The target is the intracellular proteinase inhibitor BsuPI domain-containing protein from a Gemmatimonadota bacterium.

Target sequence: MLVFGALLAISTFVACQESISGLDNRVDGITYRVTSFRIAKSFPAQLGITVEIQNESTTSQSVTFPDGCVVLMRAYDGGTKPVWDMGRTVACTEALVQVSLAPRESAEFHTGLVSAAAILGDSLPNGEYRITAYLRPGQMVELDAGKADLAVP

Starting minibinder sequence: NDEVFGIPREEFLRQLYQNFLDYVKKFPKEKREKLIKIYEKYLKEIRENPEEMEEIQEKQVEELYKAL

The two are predicted to dock like this:
């Protein structure tokens, strides 16, 4: 919340909340971009996301991720909290992943395939969900990948 | 073409198959075995005819739904 004038009259300390960006976001001279959101025809359908990271600066940079799950996926049903989060379901290699990028250089990362059945589990209804990709390069970066109709027979 | 959705084709097929196997665990044994046989028949066809993968996958999905 903003305060008019010199001092905060209604100062609420709103911690910076990471929000879902559109298809891309720039953080510290690195652009994070969803380059592919695909739904494989299978039984049931399976989803995959590809994210490109690109060094926008004129100097070499490194990006460090906390573990082997460089890019992960979430699903939303229209609320502000995810109803499903890949990071809570997978085991990640417990080693830092450092990506070095020359000026303008990019790298791609993939979520792998996630089944609609895994997302819906036992409790979520068939329907349309908003799907996001997220990365953790020292902070949360979450990108809107698109919508998917998820169904399980 | 040795990549699908930006990953090697065999890894893509492996992930699809593993997720299918996990899904069919919820069915009784007789139905589960029937669905697996159908899936594997088409998986073999995909490996033998990779350029027709999407067409074969459509047939695979159709037959699996009919067997449900």
């Amino acid at each position: 919340m903003l305060v008019f004038g010199a001092l905060l009259a209604i100062s609420t300390f709103v911690a910076c909340q990471e929000s879902i960006s559109g298809l891309d976001n720039r953080v510290d001279g690195i652009t994070y971009r969803v380059t592919s959101f695909r739904i494989a025809k299978s039984f049931p359908a399976q989803l995959g996301i590809t994210v490109e990271i690109q060094n926008e600066s004129t100097t070499s940079q490194s990006v460090t991720f906390p573990d082997g799950c460089v890019v992960l996926m979430r699903a939303y049903d229209g609320g502000t909290k995810p109803v499903w989060d890949m990071g809570r379901t997978v085991a990640c290699t417990e080693a830092l992943v450092q990506v070095s990028l020359a000026p303008r250089e990019s790298a791609e990362f993939h979520t792998g395939l996630v089944s609609a059945a895994a997302i819906l589990g036992d409790s979520l209804p068939n329907g349309e969900y908003r799907i996001t990709a997220y990365l953790r390069p020292g902070q949360m970066v979450e990108l809107d990948a698109g919508k998917a109709d998820l169904a399980v027979p | 073409n040795d990549e699908v959705f930006g990953i090697p084709r065999e890894e893509f097929l492996r992930q699809l198959y593993q997720n299918f196997l996990d899904y069919v665990k919820k069915f009784p044994k007789e139905k589960r075995e029937k669905l697996i046989k159908i899936y594997e028949k088409y998986l073999k066809e995909i490996r033998e005819n990779p350029e027709e993968m999407e067409e074969i996958q459509e047939k695979q999905v159709e037959e699996l739904y009919k067997a449900l």

All structures and binding outcomes described here are computational predictions, and none has been measured.

## Candidate 1: N19D

N19, in the binder's first helix, lies against target Q46 and S115 and hydrogen-bonds to Q46 and the L113 backbone. With N19D, predicted affinity falls sharply. Aspartate bonds to Q46 and S115 but not to L113, and hydrogen bonds from binder G6, Q15 and L16 also disappear. Unlike an amide, a carboxylate cannot donate a hydrogen bond, which probably unsettles this network.

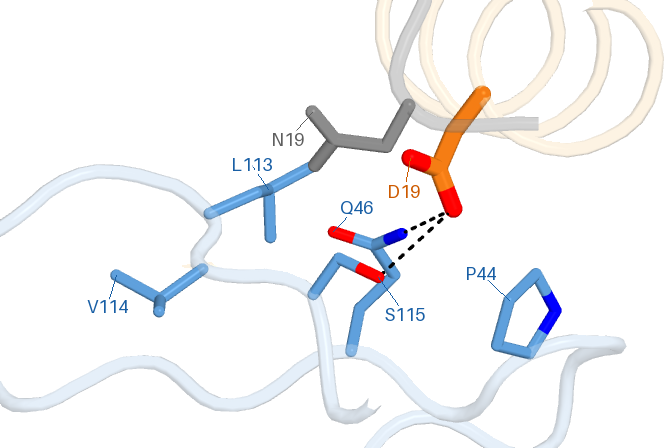
N19D near target Q46, L113 and S115, with the old side chain gray, the new one orange and target residues blue. These views use one predicted model apiece and draw its polar contacts as dashes; the text goes by what most predictions agree on, which may be fewer bonds.

## Candidate 2: Q15H

One turn earlier, binder Q15 rests on target L113 and hydrogen-bonds to its backbone. Q15H is strongly disfavored by the calculation. The model cannot place this binder reliably, so its contacts offer no explanation, though a rigid ring may be a poor substitute for a flexible amide.

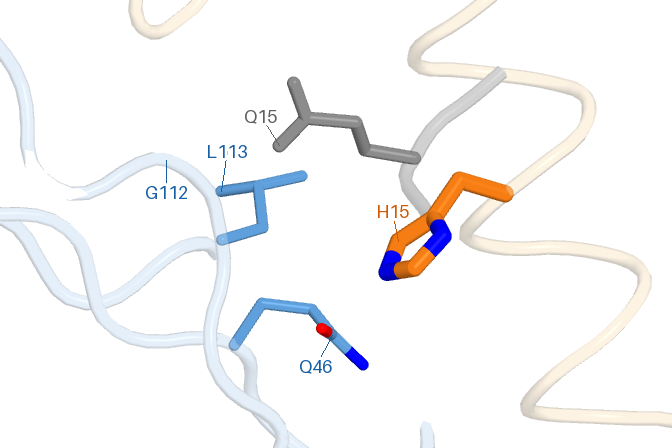
Q15H with target Q46, G112 and L113.

## Candidate 3: F5M

F5, in the binder's N-terminal loop, lies across target R38, I39 and A40. Predicted binding is stronger with F5M. Methionine keeps R38 and A40 and trades I39 for L113, which binder I7 now touches too. A flexible hydrophobic chain may fit this surface better than a flat ring. Although binder E58 loses its salt bridge to target K41, the mutation enters the parent sequence.

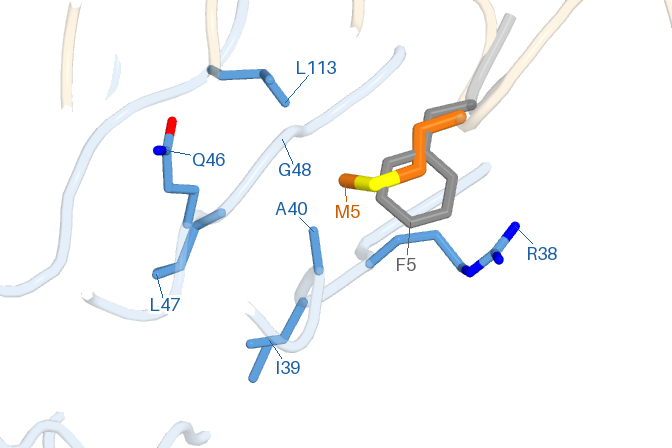
F5M with target R38, I39, A40 and L113.

## Candidate 4: E58D

E58, in the binder's third helix, now has no consistent partner on the target. E58D leaves predicted affinity essentially unchanged. The shorter acid restores the salt bridge to target K41, but such pairs often gain little when water competes for both charges. The parent sequence keeps E58.

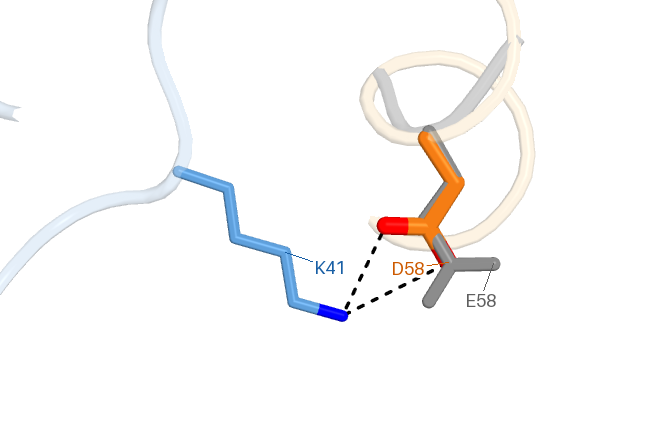
E58D beside target K41.

## Candidate 5: F12W and L16V

Both positions are in the binder's first helix. F12 touches target A40 and L113, while L16 touches Q46 and L113 and hydrogen-bonds to Q46 through its backbone. The pair of mutations is computed to be unfavorable. W12 retains only L113, and V16 only its contact with Q46, without the hydrogen bond. Poorer hydrophobic coverage is a plausible cause, but neither mutation can be blamed individually.

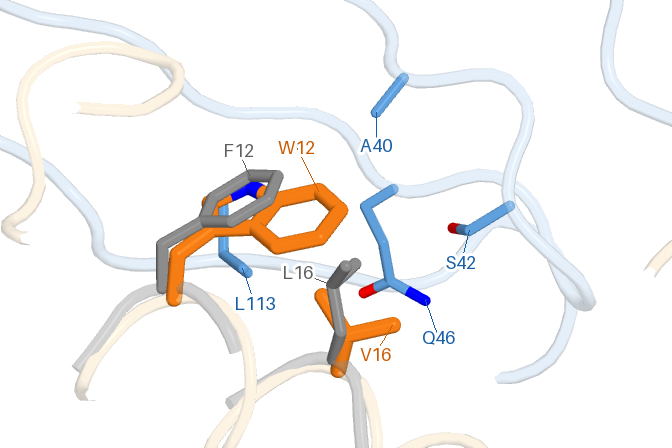
F12W and L16V with target A40, Q46 and L113.

## Candidate 6: I7T

I7, in the binder's N-terminal loop, leans against target L113. The I7T candidate is much less likely to bind, by the model. Threonine makes no lasting target contact, and binder M5 slips from A40 toward G48. A smaller, more polar side chain probably cannot hold the loop against the leucine.

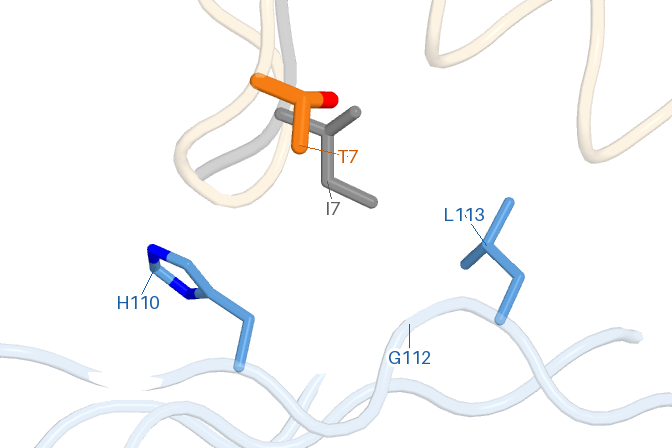
I7T with target H110, G112 and L113.

## Candidate 7: Q15E

Q15E puts an acid of similar shape in place of the binder amide that bonds to the backbone of target L113. Predicted affinity drops steeply. Glutamate still shows that bond and still touches L113, although binder I7 loses its hold on the leucine. The contacts hardly explain so large an effect, and the cost of partly burying a charge may contribute.

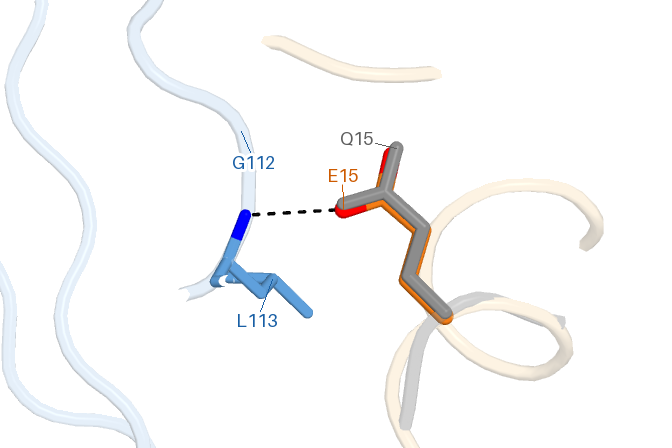
Q15E with target G112 and L113.

## Candidate 8: Q15K

Q15K replaces the same L113-bonding glutamine with a long, positive side chain. Predicted binding is far weaker. Lysine touches target L113 without bonding to it, while binder N19 loses its bond to L113 and L16 its bond to Q46. With histidine, glutamate and lysine all disfavored, the site appears to need both the reach and the neutral amide of glutamine.

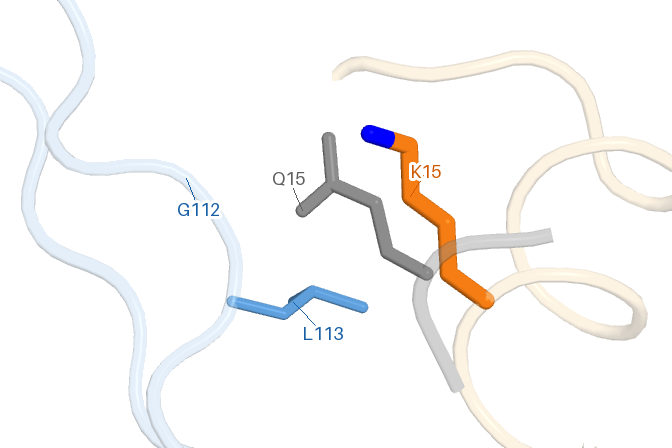
Q15K with target G112 and L113.

## Candidate 9: F20Y and K26L

In the binder's first helix, F20 sits against target F43, and K26 only grazes P153. The calculation rates the double mutation about level with the parent sequence, and it is not kept. Y20 moves to target S42 and P44, and L26 finds no regular partner. Binder Y39 gains a hydrogen bond to the F43 backbone while L16 loses its links to Q46 and L113, so gains and losses may cancel.

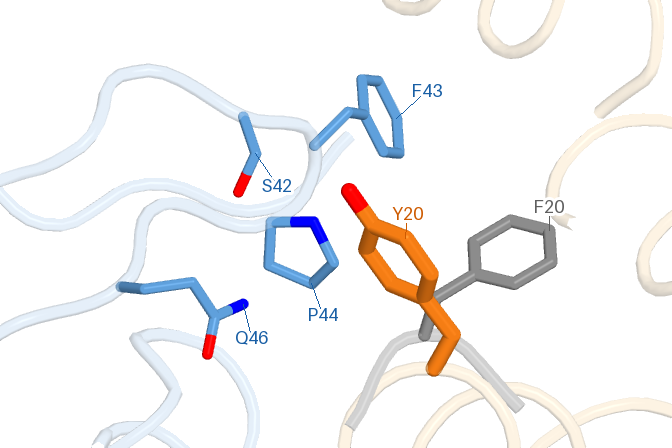
F20Y with target S42, F43 and P44.

## Candidate 10: L64F

L64, in the binder's third helix, is part of the hydrophobic cluster around target F43. L64F makes no appreciable difference to predicted binding. The new ring meets F43, as does binder V61, but binder F20 loses that contact. The cluster seems to rearrange around the extra bulk without benefit, and L64 stays.

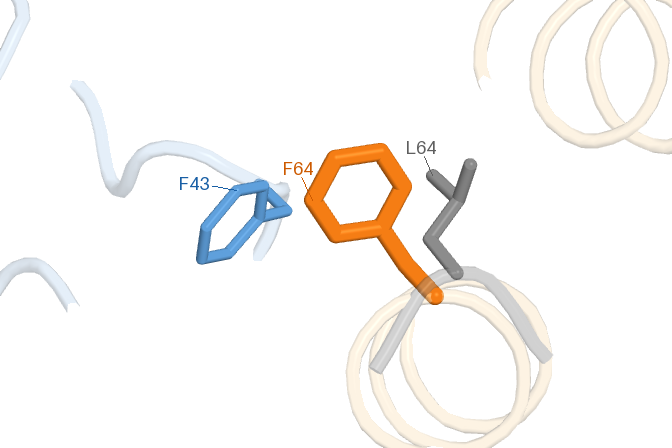
L64F beside target F43.

## Candidate 11: L68A

The binder's last residue, L68, touches target F43 and P153. L68A is favored by the calculation. Alanine keeps F43 and releases P153, while binder F27 reaches F43 and E58 regains its salt bridge to K41. A small terminal side chain may let its neighbors close around the target's ring. The parent sequence now carries F5M and L68A.

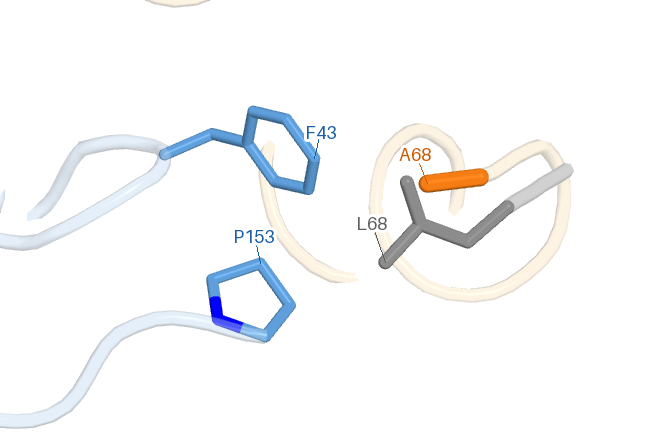
L68A with target F43 and P153.

## Candidate 12: L16W

Binder L16 spans target Q46 and L113, with a backbone hydrogen bond to Q46. On mutation to tryptophan, predicted affinity falls. W16 keeps its interactions with Q46 and adds a hydrogen bond to S42, but leaves L113. Valine also lost L113 here, suggesting that leucine's size and shape suit the gap.

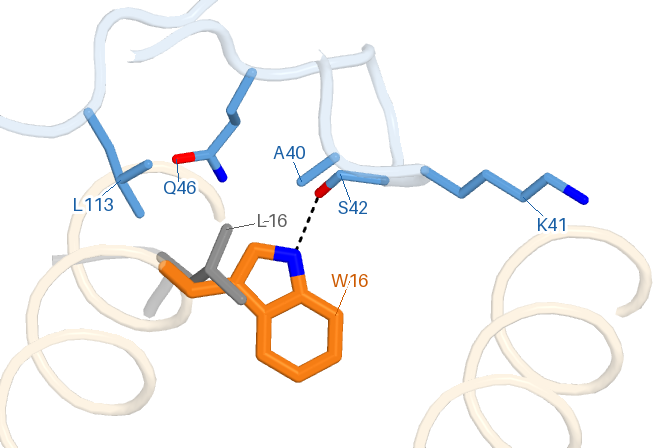
L16W with target S42, Q46 and L113.

## Candidate 13: Q57T and Y65N

Binder Q57, in the loop before the third helix, brushes target K41, and Y65, within that helix, covers F43 and P153. Together the mutations are computed to be favorable. T57 still only skims K41, and N65 keeps F43 but not P153. Elsewhere, binder V24 reaches F43, Y39 hydrogen-bonds to S42, and the M5 backbone bonds to T50, though the E58 salt bridge is lost. Less bulk near F43 may again help the binder settle, but the two effects cannot be separated. Both mutations join the parent sequence.

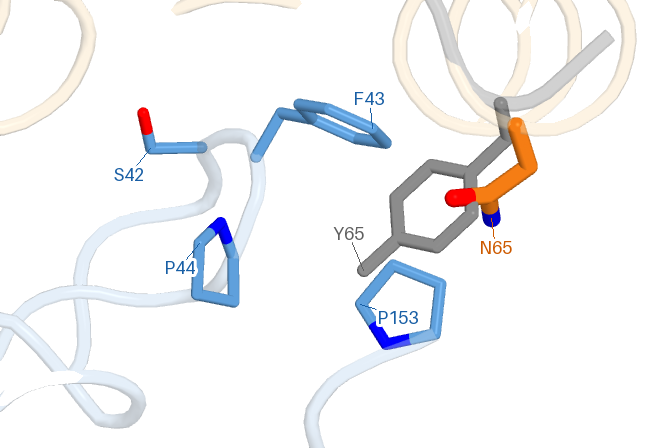
Y65N with target F43, P44 and P153.

## Candidate 14: V61E and L64F

In the binder's third helix, V61 lightly touches target K41 and S42, and L64 contacts F43. This combination is much less likely to bind, by the model. The binder shifts, with E61 against F43 and F64 against F43 and P153. Binder M5 loses its bond to T50, and I7 leaves H110. L64F alone was neutral in an earlier parent sequence, so suspicion falls on the charge beside the target's ring, although the mutations may act jointly.

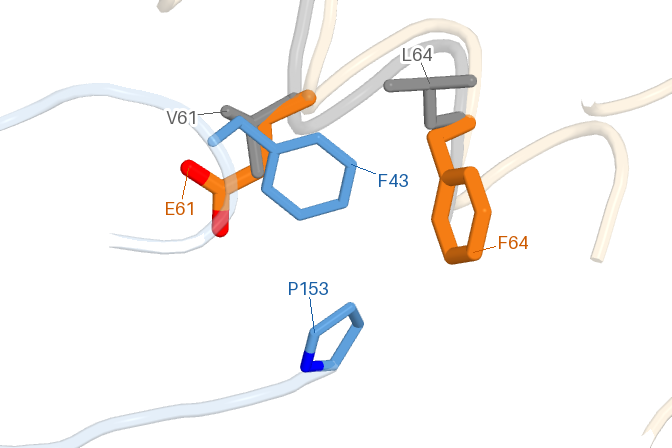
V61E and L64F with target F43 and P153, the old binder laid onto the new pose.

## Candidate 15: A68I

The binder's terminal A68 contacts only target F43. Predicted binding is weaker with A68I. Isoleucine regains P153, but binder V24 and F27 both leave F43, and the bond from M5 to T50 disappears. This mirrors L68A and supports the idea that a large side chain here keeps other residues away from F43.

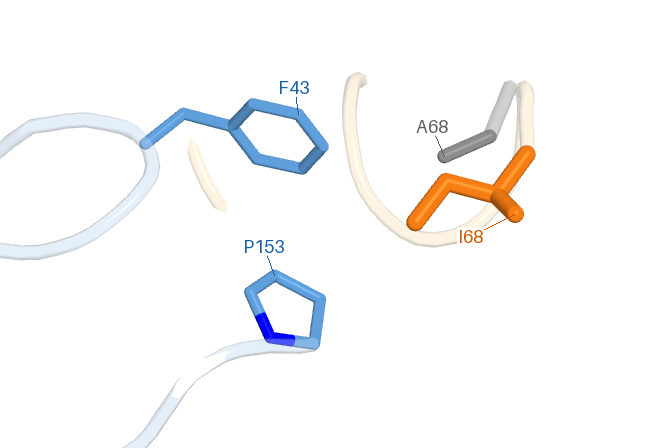
A68I with target F43 and P153.

## Candidate 16: N19T and I56S

Binder N19 hydrogen-bonds to target Q46 and the L113 backbone and touches S115, while I56, in the loop before the third helix, rests on K41 and S42. The calculation strongly disfavors this pair of mutations. T19 retains only S115, S56 has no stable contact, and the binder shifts position. Loss of the amide would agree with the N19D result, but the missing isoleucine may matter too.

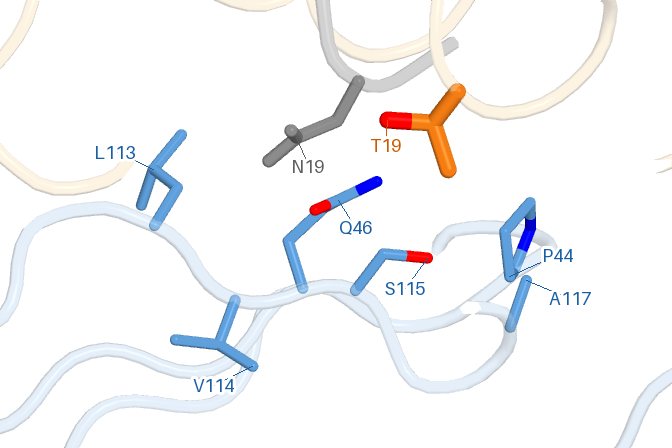
N19T with target Q46, L113 and S115.

## What the predictions favor

The best design overall is candidate 13, carrying F5M, Q57T, Y65N and L68A. Its predicted binding is far stronger than that of the starting design, and its interface is modelled with confidence.

Final sequence: NDEVMGIPREEFLRQLYQNFLDYVKKFPKEKREKLIKIYEKYLKEIRENPEEMEEITEKQVEELNKAA

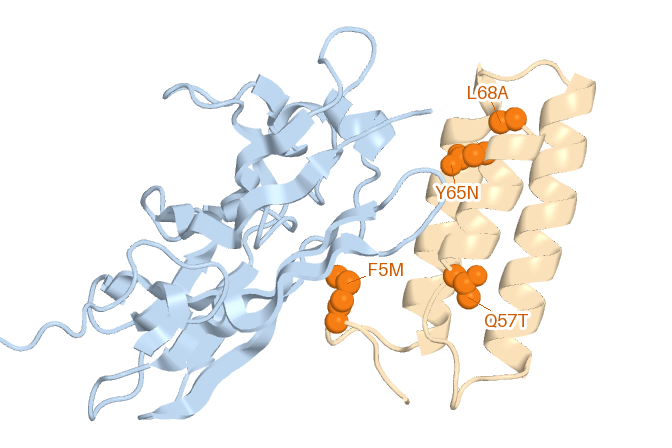
The final complex, with the target pale blue, the binder pale orange and side chains that differ from the start as orange spheres.

The predictions favor neutral amides at binder positions 15 and 19, where glutamine and asparagine hydrogen-bond to the backbone of target L113 and the asparagine also bonds to Q46. Every candidate that alters either is strongly disfavored. Around them, the target's surface from R38 to H110 and L113 suits hydrophobic side chains: flexible M5, together with I7, F12 and L16.

Target F43 forms the other center, surrounded by binder F20, Y23, V24, F27, L64, N65 and A68. The model prefers a mostly hydrophobic enclosure with a small residue at 68, and it accepts a smaller one at 65, even though both give up contact with P153. Binder E54 and E55 form salt bridges with target R38, and E55 also with K41, but their value is untested, and restoring one at position 58 brings no predicted gain.

The predictions argue against charge at positions 15 and 19 and probably 61, a small polar residue at 7, tryptophan at 16, and bulk at the binder's C-terminus.